Mutating a nanobody against a Bacillota RNA-binding protein

The target is an RNA-binding protein from Bacillota: MIKLTSPYITLGQLLKLTDWIASGGEAKSAVKTLKILINGLPDDRRGRKIYPGDTVIIEDKTYSIGQ

The starting nanobody, numbered sequentially rather than by an antibody scheme: EVQLVESGGGLVQPGGSLRLSCAASGRSLSNDTMAWYRQAPGKGRELVAGIFGNIAEIYADSVKGRFTISRDNAKNTLYLQMNSLRPEDTAVYYCAARDRSWKYPGIIRPESYQYWGQGTLVTVSS

Predicted starting complex, target first:
């Protein structure tokens, strides 16, 4: 479970936090190869803002975003 | 030099509560990533909860709803409030921290952390 202490987290920050990527350069490449759903819809934009109440699925892993 | 010292461990009955503290010294860690790990006998270290800068907290599924991580920047201290403790929570609990480094920016893997405390034992038993 991920609990925000800011208004939102970007997809790029989430990928780093969850260890799907190790660096900013890797983020650009990895986002293109990962299966990412936000609230059930495909979205691989690193700048995509993710808010409390959203659900993010990266490959087989589900992340519930709260506050 | 950054040093981390954990305290607050002990013996507690199932259903009980403990609050762990991690006092940091050497420099302020107010914007750094910090975490609590635990290691049960015969197992590897696992992430319990972490604070990712000032953006987010993450919790292992096994502790969500029961444990709360928090940080007091004025005291340079990280906390873990552990409620509704279960025998499977028995472990040595470690505090971990890193500088803001671009090289290992995650929060889950032990390799993302530079500084580790010595650990505090939590035993949950009838």
């Amino acid at each position: 479970m991920i609990k925000l202490t800011s208004p939102y987290i970007t997809l790029g920050q989430l990928l780093k936090l969850t260890d799907w990527i190790a660096s900013g350069g890797e983020a650009k490449s990895a986002v293109k190869t990962l299966k990412i759903l936000i609230n059930g819809l495909p979205d691989d934009r690193r700048g995509r803002k993710i808010y409390p109440g959203d659900t993010v699925i990266i490959e087989d892993k589900t992340y519930s975003i709260g506050q | 030099e950054v040093q981390l010292v954990e305290s607050g461990g002990g013996l507690v009955q199932p259903g009980g509560s403990l609050r762990l503290s991690c006092a940091a010294s050497g420099r302020s860690l107010s914007n750094d990533t910090m975490a609590w790990y635990r290691q049960a006998p015969g197992k590897g270290r696992e992430l319990v909860a972490g604070i990712f800068g000032n953006i987010a907290e993450i919790y292992a599924d096994s502790v969500k709803g029961r444990f709360t991580i928090s940080r007091d920047n004025a005291k340079n201290t990280l906390y873990l409030q552990m409620n509704s403790l279960r025998p499977e929570d028995t472990a040595v609990y470690y505090c971990a921290a890193r500088d803001r480094s671009w090289k290992y920016p995650g929060i889950i893997r032990p390799e993302s952390y530079q500084y580790w405390g010595q650990g505090t034992l939590v035993t949950v038993s009838s």

All structures and binding effects here are computed, not measured.

The first mutant carries Y104F in the nanobody's CDR3 loop, where the tyrosine has no lasting contact with the target. Predicted binding is essentially unchanged. Phenylalanine finds no steady partner either, so the missing hydroxyl probably contributes little. The starting design remains the template, the best design so far on which each mutant is built.

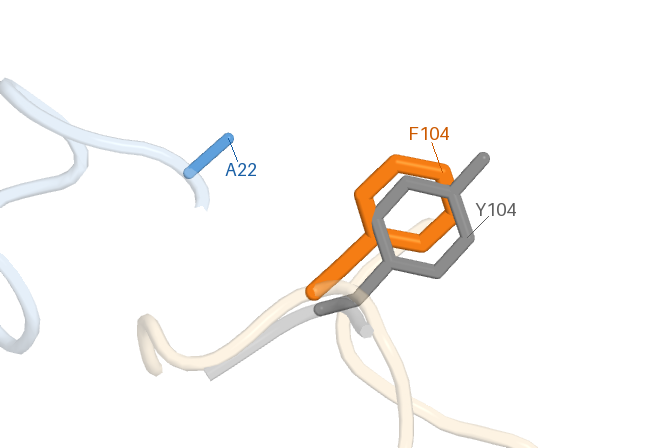
Y104F near the target's A22, with the old side chain in gray, the new one in orange and target residues in blue. These views use one predicted model apiece and draw its polar contacts as dashes; a bond that most other predictions lack is treated as absent in the text.

In CDR2, I58E replaces an isoleucine that rests against the target's I2. The mutation is predicted to impair binding severely and is dropped. No reliable bound structure emerges, but a plausible cause is the cost of stripping water from a charged group to set it against a hydrophobic side chain.

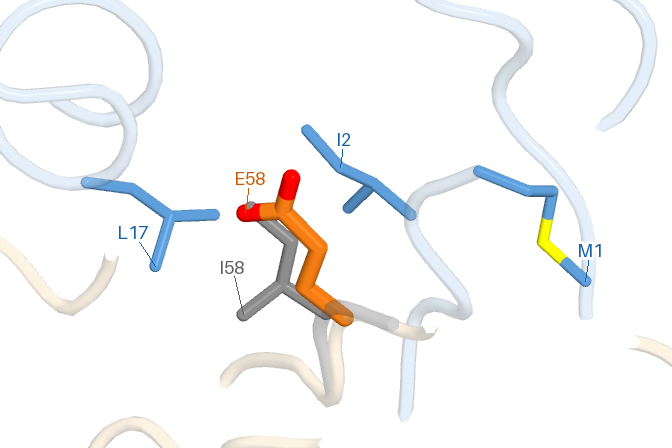
I58E with the target's M1, I2 and L17.

Next door, Y59K changes a tyrosine that lies against the target's M1 and shares a backbone hydrogen bond with it. This is predicted to impair binding, so tyrosine stays. The mutant's placement is uncertain, though a flexible, charged lysine may be a poor substitute for a broad ring beside methionine.

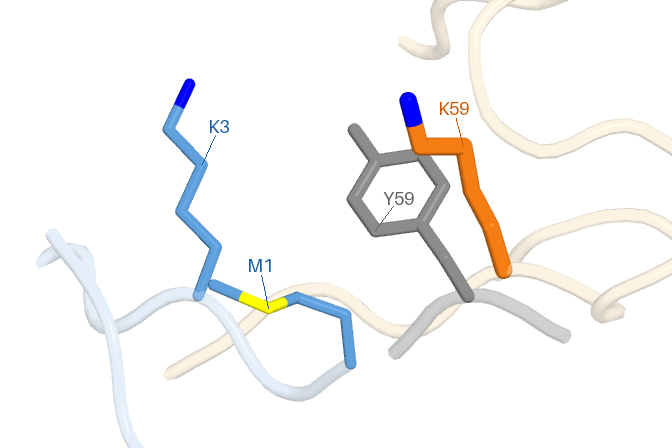
Y59K beside the target's M1 and K3.

A56Q and K103R come together. The nanobody's A56 sits against target L4 and hydrogen-bonds through its backbone to target T5, while its K103 only grazes target A22. The pair is predicted to impair binding greatly and is discarded. Glutamine may be too large for alanine's space, but without a trustworthy structure or separate mutants, neither change can be blamed.

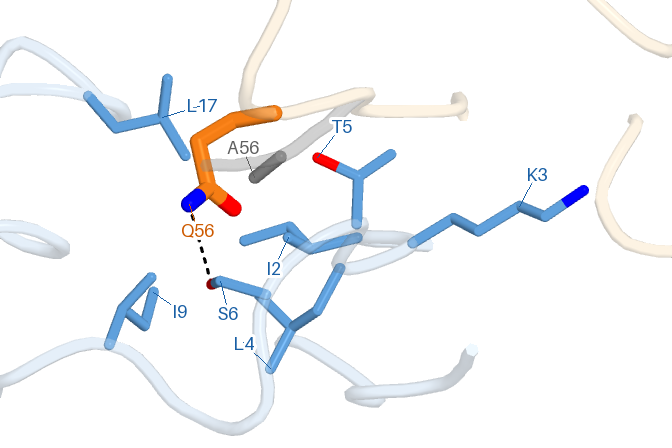
A56Q among target residues including L4, T5, I9 and L17.

Another mutant combines L29F in CDR1 with I107L in CDR3. The nanobody's L29 has no stable target contact, whereas its I107 meets target L17 through both side-chain packing and a backbone hydrogen bond. Together they are predicted to improve binding, and both enter the template. L107 keeps those contacts and adds a backbone hydrogen bond to target D19, while F29 remains without a partner. Leucine's different branching may let the loop settle better, although the two mutations' effects cannot be separated.

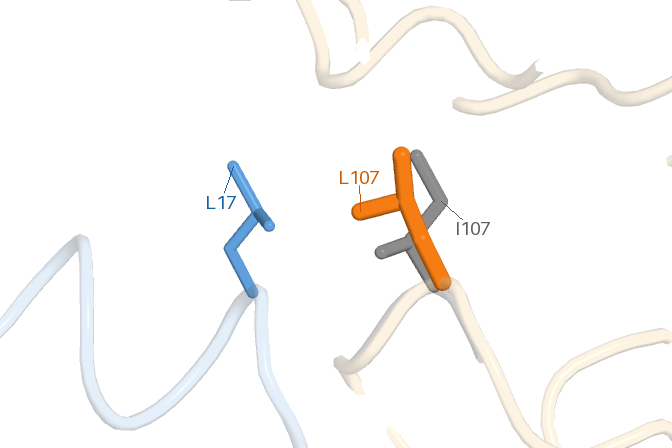
I107L next to the target's L17.

F52V and P105Y alter a phenylalanine touching the target's L17 and a proline touching its A22. The combination is predicted to impair binding and is set aside. V52 still reaches L17, and Y105 spreads over target K16, A22, S23 and G24, hydrogen-bonding to the backbones of A22 and G24. In CDR2, E57 gains contact with target K3, but I55 and A56 lose their packing against target I9 and L4. Either mutation might shift the nanobody, trading hydrophobic fit for less useful contacts.

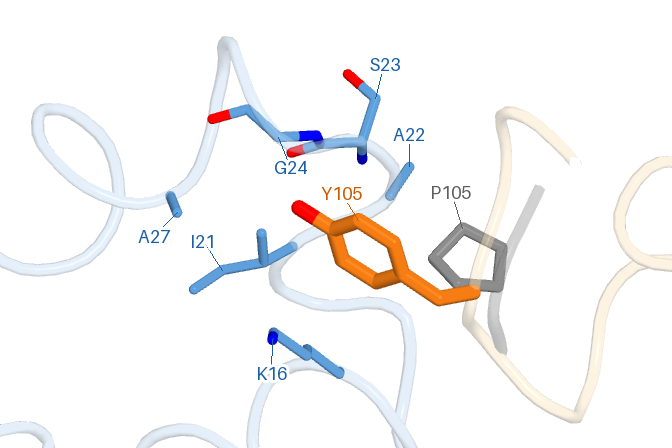
P105Y with target residues including K16, A22, S23 and G24.

L107Y is paired with S112K. The leucine contacts the target's L17 and D19, and the serine just brushes that aspartate. These mutations are predicted to impair binding sharply, and neither is kept. The mutant cannot be placed with confidence. Tyrosine could overcrowd the leucine's site, but the lysine may also contribute.

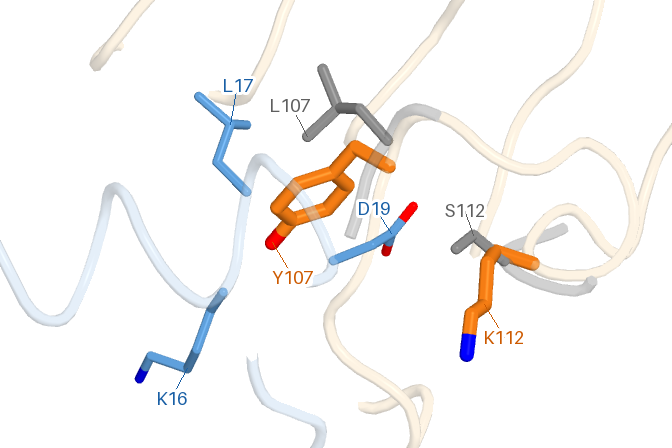
L107Y and S112K with the target's K16, L17 and D19.

I58F puts an aromatic ring in place of an isoleucine that now touches both I2 and L17 of the target. It is predicted to improve binding and joins the template. F58 packs against L17 and no longer against I2. Its broad face may cover that hydrophobic spot better, even with fewer partners.

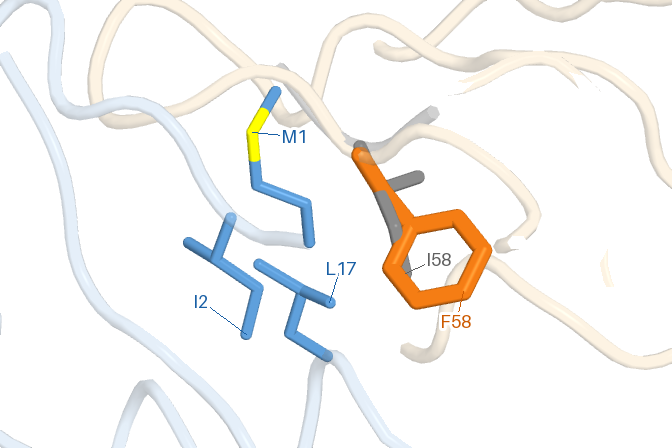
I58F with the target's M1, I2 and L17.

Back in CDR3, I108H replaces a residue that leans on the target's T18 and makes a backbone hydrogen bond to its D19. On this template, the change is predicted to impair binding strongly, and it is rejected. Histidine retains the bond but packs against D19 instead of T18, and the nanobody's R109 loses its backbone hydrogen bond to D19. In this setting, the new contact apparently fails to repay those losses.

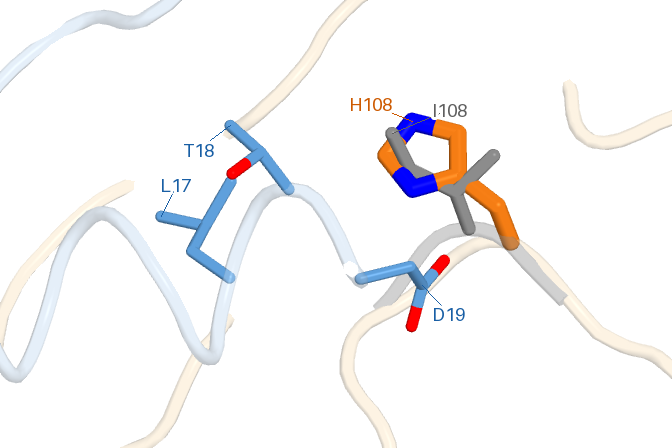
I108H with the target's L17, T18 and D19.

Y59R removes the tyrosine that currently pairs its backbone with target M1 and lies along target K3. Arginine is predicted to impair binding heavily, leaving the template as it is. There is no dependable structure to inspect. Since lysine also fares poorly here, losing the ring or bringing positive charge near K3 may be the problem.

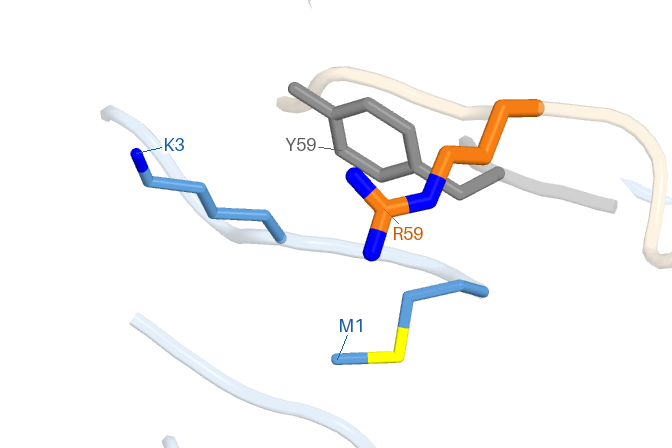
Y59R beside the target's M1 and K3.

P105G takes out a proline resting on the target's A22 and S23. The substitution is predicted to improve binding and is carried forward. Glycine gives up the packing and forms a backbone-to-backbone hydrogen bond with A22, while the nanobody's L107 loses its bond to target D19. Unlike proline, glycine has a backbone NH and turns freely, which probably helps the loop meet the target's main chain.

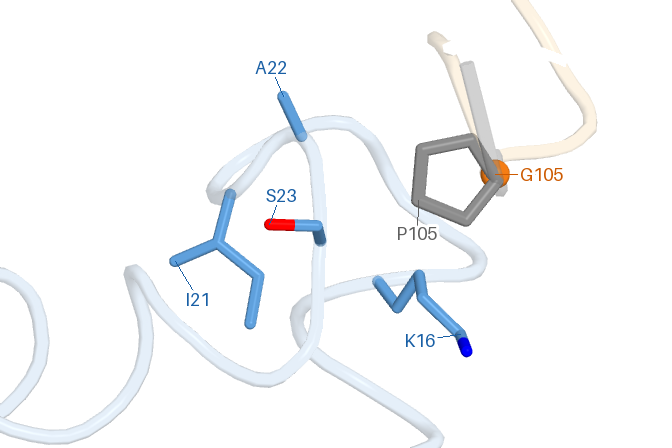
P105G with the target's K16, I21, A22 and S23.

E57D shortens a CDR2 glutamate that pairs its backbone with target K3 and touches target T5. Although the charge is conserved, this is predicted to impair binding, so glutamate remains. The backbone bond survives, and the nanobody's L107 regains its bond to target D19, but the T5 contact disappears. Aspartate seems too short to supply it.

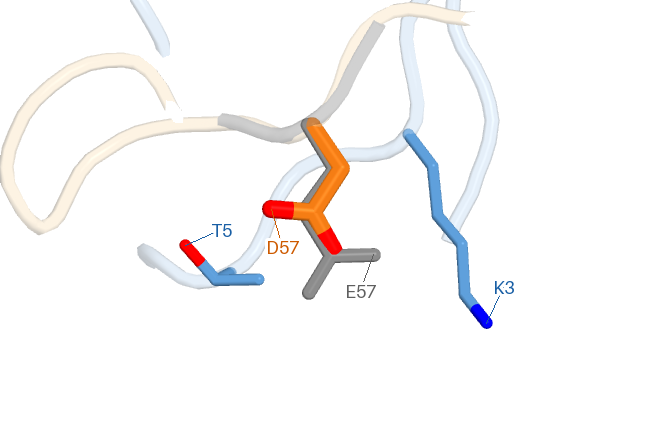
E57D with the target's K3 and T5.

I108H is now made on the template containing G105, where the isoleucine again contacts target T18 and D19. Here it is predicted to improve binding, and the mutant becomes the template. Histidine packs against both residues, keeps the backbone bond to D19 and adds a side-chain hydrogen bond to it. The nanobody's R109 again loses its backbone bond to D19, but its E57, F58 and K103 gain contacts with target K3, L17 and K16, respectively. Only P105G separates the two histidine mutants, suggesting that a more pliable loop lets the ring fit.

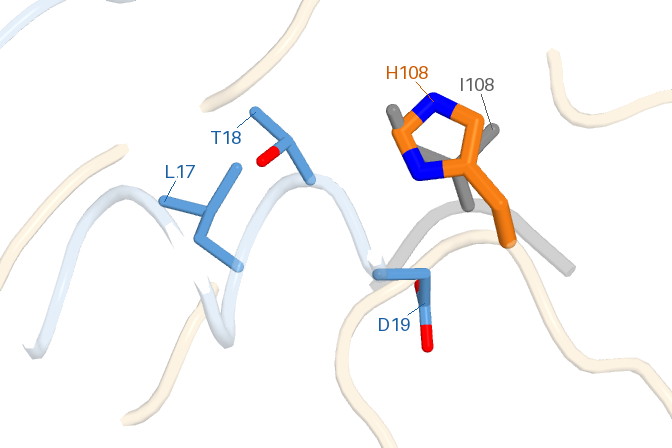
I108H with L17, T18 and D19 of the target.

F58I and L107I restore two starting residues. Both F58 and L107 press on the target's L17, and L107 also forms backbone hydrogen bonds to target L17 and D19. The double reversion is predicted to impair binding greatly and is not retained. I58 contacts target I2 instead, and I107 loses the bond to L17. The nanobody's K103 and G106 lose their bonds to target K16, and its Y104 comes off target A22. A new salt bridge from E57 to target K3 seems insufficient to offset this loosening of CDR3.

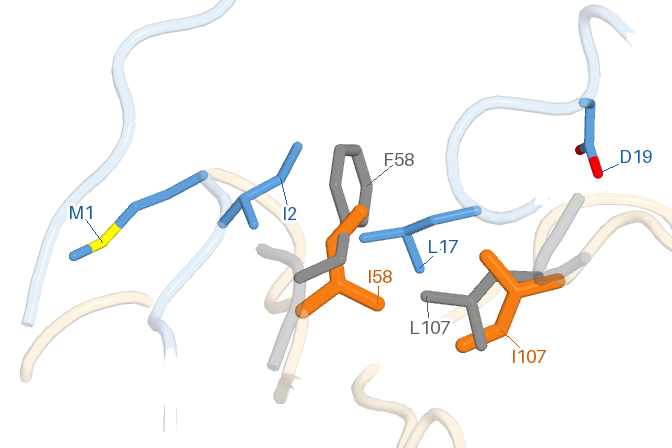
F58I and L107I with the target's M1, I2, L17 and D19.

L107T places a small polar residue at the same leucine, which contacts target L17 and D19. Threonine is predicted to impair binding severely, so leucine stays. T107 merely skims target T18. Although the nanobody's H108 gains a hydrogen bond to the backbone of L17, contacts with target M1, K3 and K16 are lost elsewhere. Threonine probably lacks the hydrophobic reach to anchor the loop.

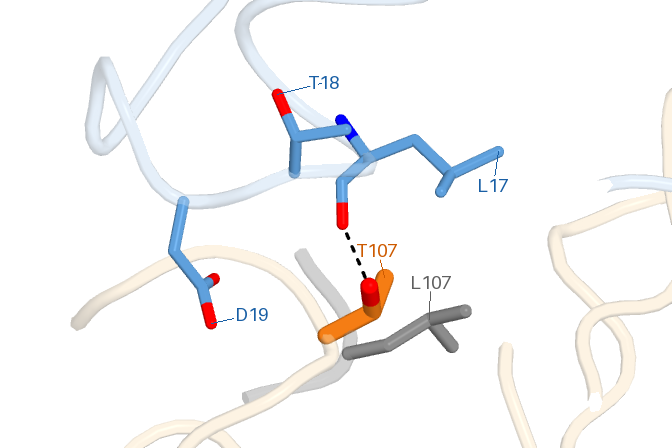
L107T with the target's L17, T18 and D19.

F58I alone removes the ring lying against target L17. It is predicted to impair binding by a wide margin and is dropped. Isoleucine touches both I2 and L17 of the target, yet CDR3 loses the K103 bond to target K16, the H108 packing on target T18 and the R109 salt bridge to target D19. The ring may therefore help position the wider interface. This change could also account for the double reversion's result, leaving the cost of L107I unresolved.

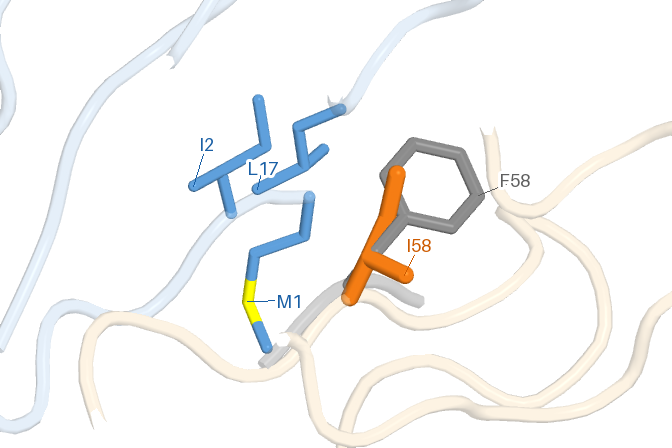
F58I with the target's M1, I2 and L17.

The best design overall carries L29F, I58F, P105G, I107L and I108H. It has a confidently modelled interface and is predicted to bind far better than the start: EVQLVESGGGLVQPGGSLRLSCAASGRSFSNDTMAWYRQAPGKGRELVAGIFGNIAEFYADSVKGRFTISRDNAKNTLYLQMNSLRPEDTAVYYCAARDRSWKYGGLHRPESYQYWGQGTLVTVSS

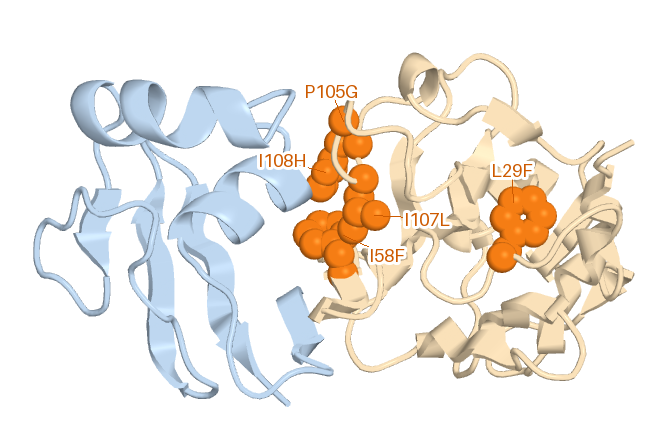
The final complex, with the target in pale blue, the nanobody in pale orange and side chains that differ from the start as orange spheres.

The predictions favor a binder that holds this target with two loops. In CDR2, residues 54 to 59 run along the target's first six residues, making backbone hydrogen bonds. The preferred side chains are a small alanine at 56 (changed only in a pair), glutamate rather than aspartate at 57, and tyrosine at 59. The target's L17 is the hydrophobic center, covered by the nanobody's F52, F58 and L107, with the clearest support for an aromatic ring at 58 and leucine over threonine at 107.

In CDR3, the predictions favor glycine at 105, bonded to the backbone of target A22, together with histidine at 108 against target T18 and D19, while R109 supplies a salt bridge to D19. They disfavor negative charge at 58, positive residues at 59, a small polar residue at 107, and histidine at 108 while proline remains at 105. Extra bulk at 56 or 107 is also suspect, though that evidence comes only from double mutants.